# Mutational analysis of an antibody Fv against a Thoeris anti-defense 2-like protein

The target was a Thoeris anti-defense 2-like domain-containing protein.

Target sequence: MHINEAVKQALEVGGEIYRESAKLDCSDIYATIKPTNSYDTCILIVKAKKRNKRSSRNWNPTADDLIADDWQVIKE

Starting Fv, numbered sequentially along each chain: VH: QVQLQESGAEVMKPGASVKISCKATGYTSSTLDIEWVKQRPGHGLEWIGEIDIKDGDTYYNEKFKGKATFTADTSSNTAYMQLSSLTSEDSAVYYCARPTALRKYWGQGTTLTVSS VL: DIELTQSPATLSVTPGDSVSLSCRASQSVGFDFHWYQQKSHESPRLLIKYASVLLSGIPSRFSGSGSGTDFTLSINSVETEDFGMYFCQQTRGDTDTFGGGTKLEIK

The predicted pose of the binder on its target:
């Protein structure tokens, strides 16, 4: 799906979004985006270590991210 | 709905070992990370470590290495924590927890009492 | 290990009061910081992830702020259901750690 629909679905449940192309070889997702309407904007969550995820504020999409059609939603 | 069901309360003697189970139901994700947390009155919450049930990867708080051992049964989506060489300091409530993108699910807690 | 120090140990308030709970980390945790509520005889409940993100289903009177080493949980207009223990947690380090807790009790 495109990013606008993915963000809409994620906001409805408090979920996260990712690019299908952002999966690693083992179906691991190395980065997800948590959409917000706060001053934090969208939160980037990366798998920085084998077990620990790291978060940062102000995720900034690339042009490819904005036009992509491979966005997926994590609803759980 | 994701639900975590722990095994029942245990009363054990010093020096024994105990195995606490945590069964996950309502699971649909390709990964199933289970965390273990100890709670004693006056000592708050302590993270013991975690296991991914699907691949068996484990991570331990250094404080609990040699005390706690994690295992899993992938076919039943059940995580286990074995506590060895029990002392009175091991008397606590033990929780399993499942973090997800939306929330964190918790087991009901397993009360362990170690007494002579 | 990253040590978390919560203050105060106890807050005694009347329903309708607004309160702030403090948690300080011994070294920076960025935004990898979370707040939990625990009522008597219940499992912990995650309220806030990543310092400020309120979970779905948590009342909007709860809010979180801070980054790095100093974090605050705020409750606007405390309700009777809010009394209980509040714990902070960090997930930045290799070992997760929790604060010692703040007891929110009726005055």

All structures and effects on binding reported here were computed, not measured.

1. The first mutant combined heavy S29R with light Y50T and D94Q. Heavy S29 had grazed target E76, light Y50 had contacted target I45, S55 and R57, and light D94 had formed a salt bridge with target K49. The predicted effect was negative, and the starting design remained the baseline. The complex could not be modelled reliably, so lost aromatic packing and charge pairing were only possible causes.

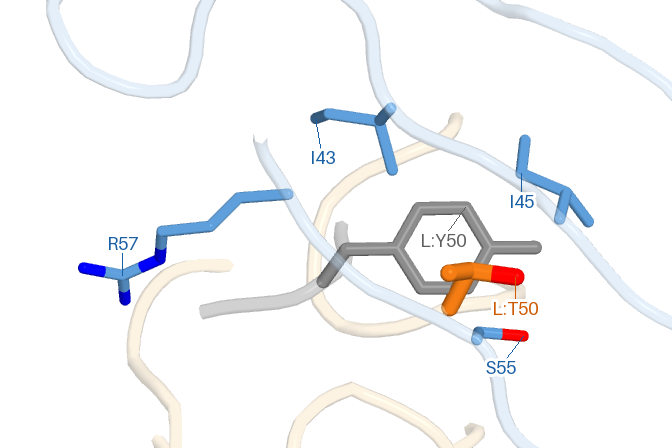
Light Y50T near target I45, S55 and R57, with the old side chain gray, the new one orange and target residues blue. The close-ups each come from a single predicted structure, whose polar contacts are dashed; the text follows the consensus of the predictions, so the two can differ.

2. Heavy A101P was joined by light K49R and V53I. Heavy A101 had contacted target E16 and E76, light V53 had met target K34, and light K49 had lacked a stable partner. This mutant was predicted to be beneficial and became the baseline. In a shifted pose, heavy P101 lay against target I74, light R49 paired with target E16, and light I53 reached target I43. Added hydrophobic contact and the salt bridge plausibly helped together.

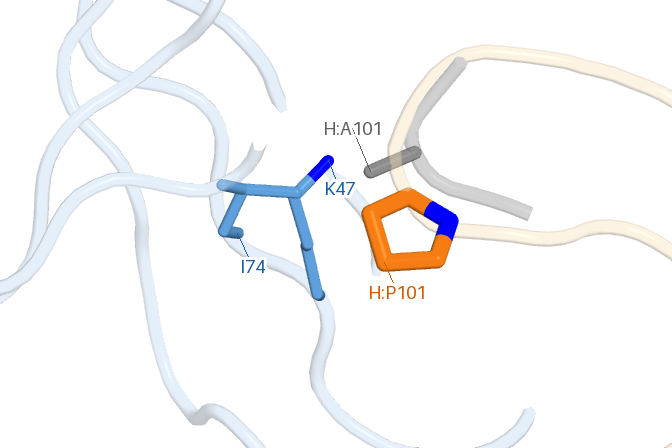
Heavy A101P with target K47 and I74, the old binder superposed on the new pose.

3. Heavy T31I, K54T and L102F altered, respectively, a hydrogen bond partner of target D28, a salt bridge partner of target D25, and a leucine nestled among target E16, I74, K75 and E76. The set was predicted to be strongly deleterious. No reliable pose emerged; polar contacts may have been lost, or phenylalanine may have been too bulky.

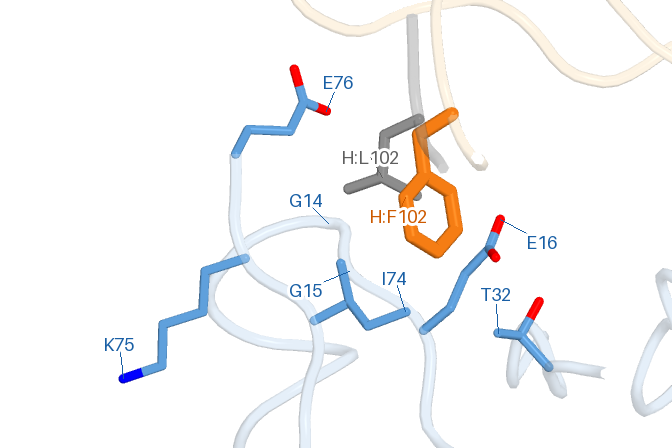
Heavy L102F, superposed on the earlier pose, among target E16, I74, K75 and E76.

4. Heavy D55E lengthened an acid paired with target K49, while light D94G removed a side chain that by then only brushed target R51. The predicted effect was positive, and both were retained. Heavy E55 had no lasting contact, and target K50 exchanged heavy D57 for heavy Y59 as its partner. These changes did not readily explain the gain.

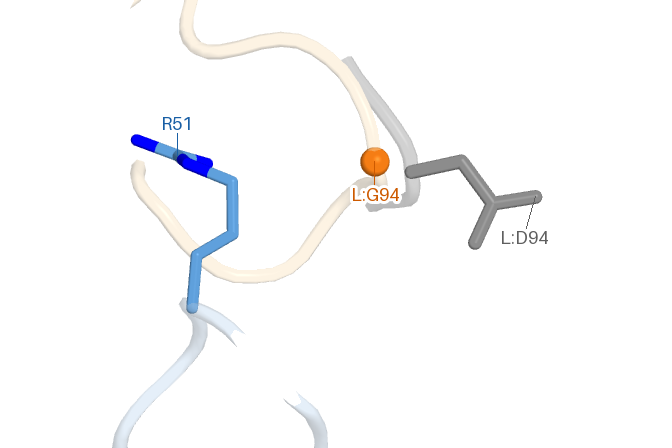
Light D94G beside target R51.

5. Light A51S and R92I came next. Light A51 had skimmed target R57, and light R92 had rested against target R54 despite their like charges, also hydrogen bonding to it through the backbone. The predicted effect was strongly negative. Light I92 kept the packing without the bond, and the pose shifted, separating heavy W47 and Y59 from target R51. Relieving repulsion was apparently insufficient to offset these losses.

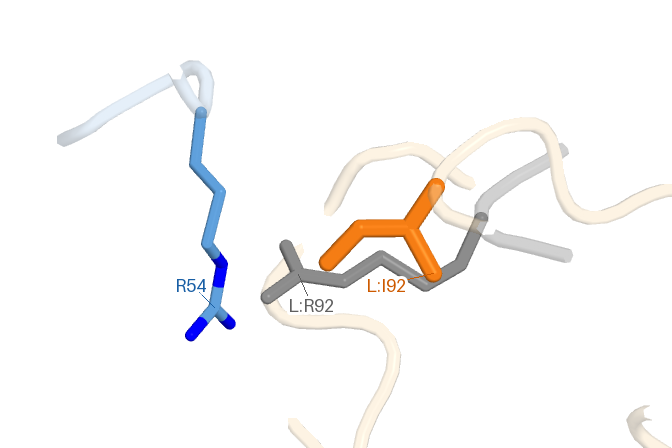
Light R92I beside target R54.

6. Light F31L and G93Y replaced a ring lying against target S55 and R57 and a glycine whose backbone bonded to target N52. The pair was predicted to be deleterious. Light L31 still reached target R57, but light Y93 found no stable partner, and heavy W47 and E50 lost target R51 as the binder moved. The tyrosine may have been hard to accommodate beside this target loop.

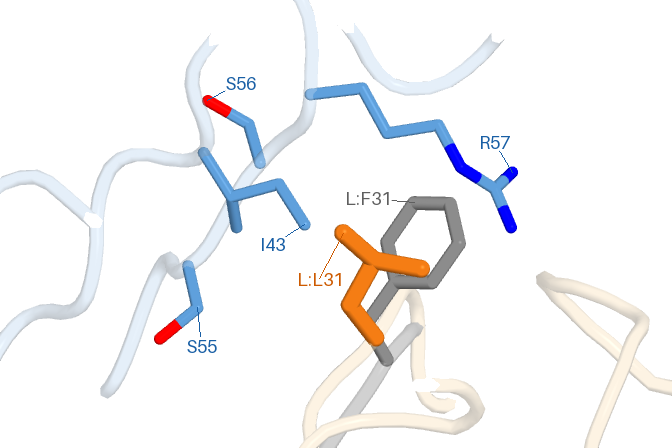
Light F31L with target I43, S55, S56 and R57.

7. Heavy T100S trimmed a residue hydrogen bonded to target E76, and light R92G removed the side chain lying along target R54. A large negative effect was predicted. Light G92 preserved only the backbone bond, heavy S100 lost its partner, and the altered pose again drew heavy W47 and E50 off target R51. Side-chain packing at light position 92 may therefore have helped orient the binder.

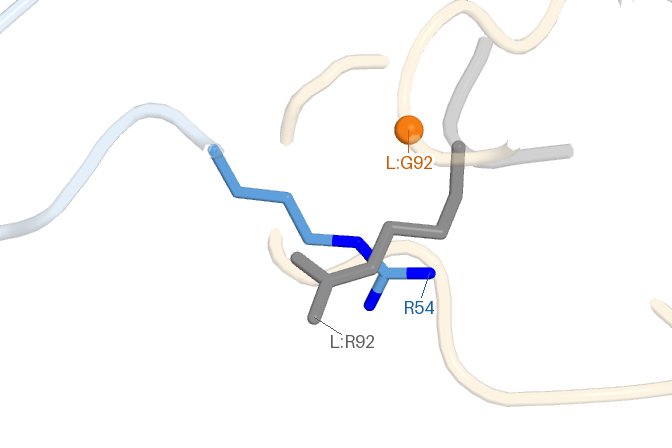
Light R92G next to target R54.

8. Light I53V shortened the residue touching target K34 and I43, while light R92Y replaced the arginine against target R54. The combination was predicted to be strongly deleterious. Without a trustworthy model of the complex, the effects of the smaller aliphatic group and the bulky ring could not be separated.

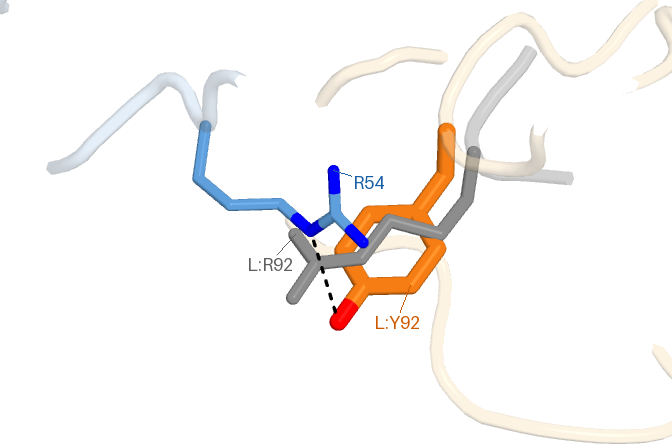
Light R92Y with target R54.

9. Heavy D57T accompanied light G93E and G94D, the latter restoring the original aspartate. Heavy D57 had no persistent contact by this stage, light G93 had bonded to target N52, and light G94 had grazed target R51. Predicted to be beneficial, this mutant became the baseline. Light E93 formed salt bridges with target K49 and R54, and light D94 lay against target K49 and K50, while heavy T57 stayed unengaged. Charge complementarity with this basic stretch was the likely reason.

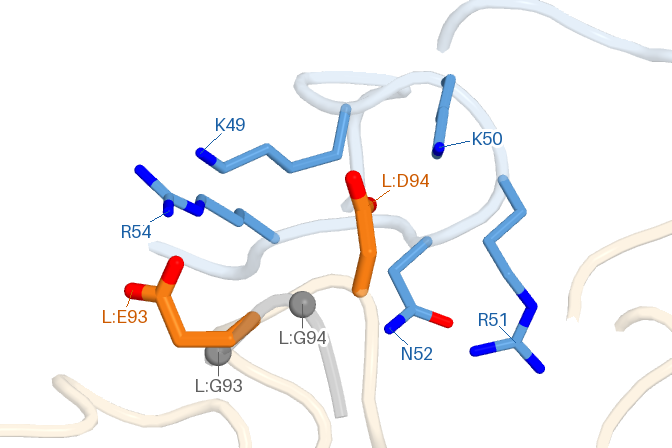
Light G93E and G94D with target K49, K50, R51, N52 and R54.

10. Heavy E50M and light E93D changed two glutamates, the first paired with target R51 and the second with target K49 and R54. The predicted effect was strongly negative. These salt bridges all disappeared, leaving light D93 in marginal contact with target K53. Methionine offered no charge, and aspartate was probably too short to stand in for glutamate.

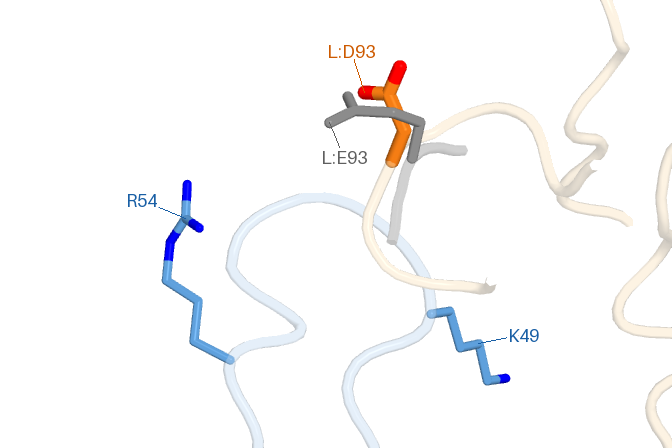
Light E93D with target K49 and R54.

11. Heavy Y59F removed the hydroxyl from a ring resting against target K50 and R51, and heavy Y105V changed a residue without stable target contact. Together they were predicted to be highly deleterious. No dependable pose was obtained, leaving open whether the hydroxyl mattered or heavy Y105 had supported its own loop.

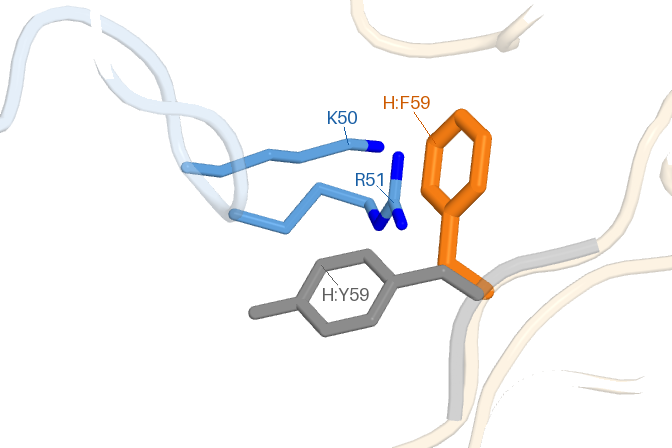
Heavy Y59F, superposed on the earlier pose, beside target K50 and R51.

12. Heavy T31Q was paired with light D96H. The threonine had only brushed target D28, whereas the aspartate had formed a salt bridge with target R51 and a hydrogen bond with target N52. The predicted effect was large and negative. Heavy Q31 met target S27 in a shifted pose, but light H96 disengaged, and target R51 also lost heavy W47 and its salt bridge to heavy E50. Disruption around that arginine probably outweighed the new contacts.

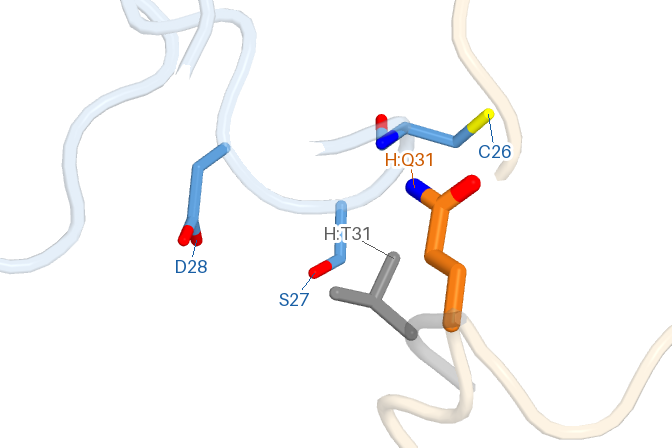
Heavy T31Q near target C26, S27 and D28.

13. Heavy S30Q was combined with light Y50V and D94W. Heavy S30 had bonded to the backbone of target C26, light Y50 had covered target I45 and S55, and light D94 had adjoined target K49 and K50. This mutant was predicted to be strongly deleterious. Light V50 lost target S55, light W94 engaged only target K49, and the shifted pose cost contacts with target R51. Both the smaller valine and the bulky, uncharged tryptophan could have contributed.

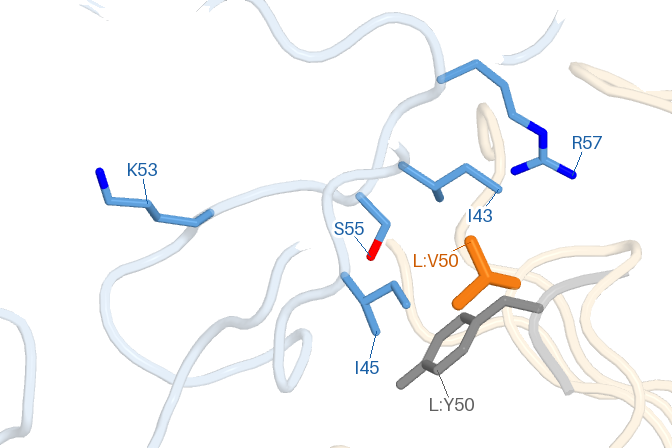
Light Y50V with target I45, S55 and R57.

14. Heavy S30N and light R92H altered the partners of target C26 and R54, respectively. The predicted effect was positive, and both mutations entered the baseline. Heavy N30 merely grazed target S27, while light H92 kept the packing and backbone bond to target R54 and added a side-chain hydrogen bond. Heavy R103 also paired with target E76. Unlike isoleucine, glycine or tyrosine, a largely neutral histidine seemed to relieve repulsion while supplying a well-placed polar group.

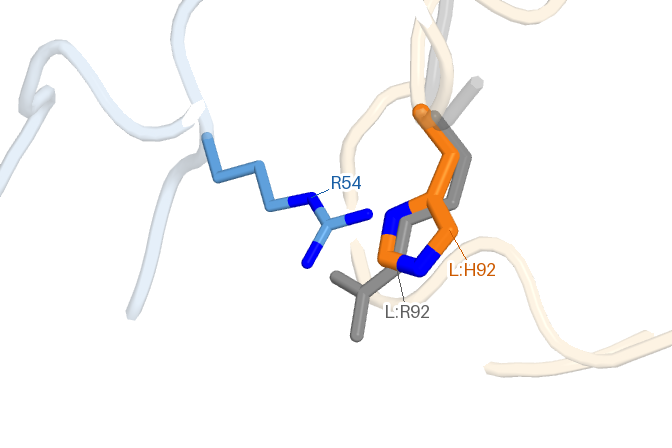
Light R92H beside target R54.

15. Heavy L102Q was introduced with light I53L and H92Y. Heavy L102 had contacted target E16, I74 and K75, light I53 had touched target K34 and I43, and light H92 had engaged target R54. A strongly deleterious effect was predicted. Light L53 kept its partners, but heavy Q102 lost target I74, light Y92 lacked the side-chain hydrogen bond, and light E93 no longer paired with target R54. Poorer hydrophobic packing and a weakened polar network were plausible causes.

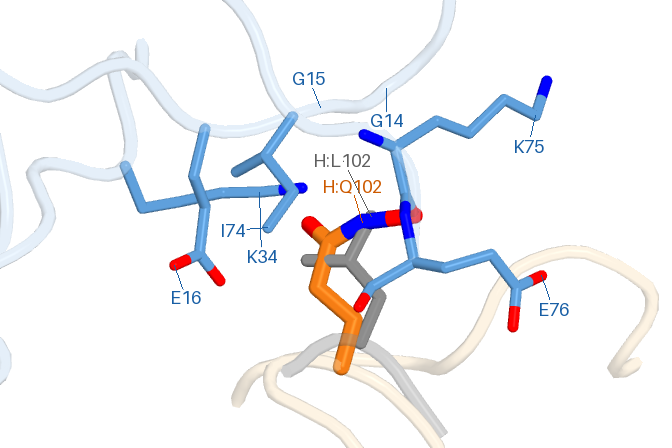
Heavy L102Q among target E16, I74, K75 and E76.

16. Heavy E50Q and light S56Y and T91L changed residues that had, respectively, paired with target R51, touched target E76 and made a backbone bond to target N52. The predicted effect was negative. Light Y56 reached target V13 and light L91 added packing against target N52, but heavy Q50 offered a hydrogen bond in place of its salt bridge, and light E93 lost its bridge to target R54. The added packing apparently did not repay the lost charge pairs.

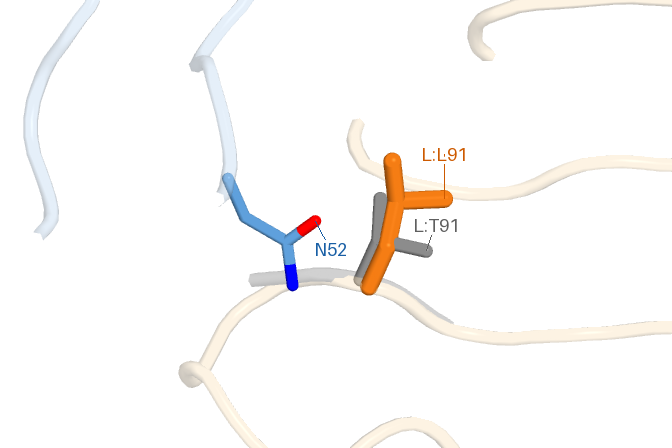
Light T91L beside target N52.

The best design was mutant 14, with a confidently modelled interface and predicted binding far better than at the start. It carried heavy S30N, D55E, D57T and A101P, and light K49R, V53I, R92H and G93E.

Final sequence: VH: QVQLQESGAEVMKPGASVKISCKATGYTSNTLDIEWVKQRPGHGLEWIGEIDIKEGTTYYNEKFKGKATFTADTSSNTAYMQLSSLTSEDSAVYYCARPTPLRKYWGQGTTLTVSS VL: DIELTQSPATLSVTPGDSVSLSCRASQSVGFDFHWYQQKSHESPRLLIRYASILLSGIPSRFSGSGSGTDFTLSINSVETEDFGMYFCQQTHEDTDTFGGGTKLEIK

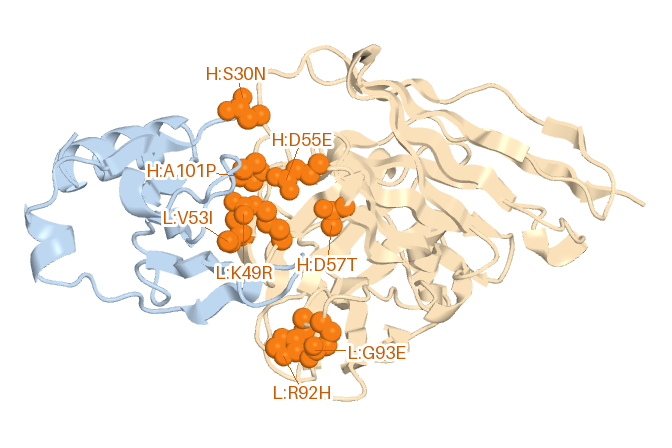
The final complex, with the target pale blue, the binder pale orange and side chains that differ from the start as orange spheres.

Because mutations were always combined, preferences at single positions remained inferences. The predictions chiefly favored acids facing the basic target stretch from K49 to R54: heavy E35 and E50 and light D96 around target R51, with aromatic support from heavy W47 and Y59. Beside these, they favored a glutamate's reach at light 93, histidine at light 92 and a small residue, aspartate or glycine, at light 94.

Elsewhere they favored aromatic light F31 and Y50 along target S55 and R57, light I53 against target K34 and I43, nonpolar heavy P101 and L102 against target I74, and basic light R49 and heavy R103 opposite target E16 and E76. They disfavored neutralizing the acids around target R51, shortening light E93 or Y50, and placing tyrosine or tryptophan at the light 92 to 94 positions where each was tried.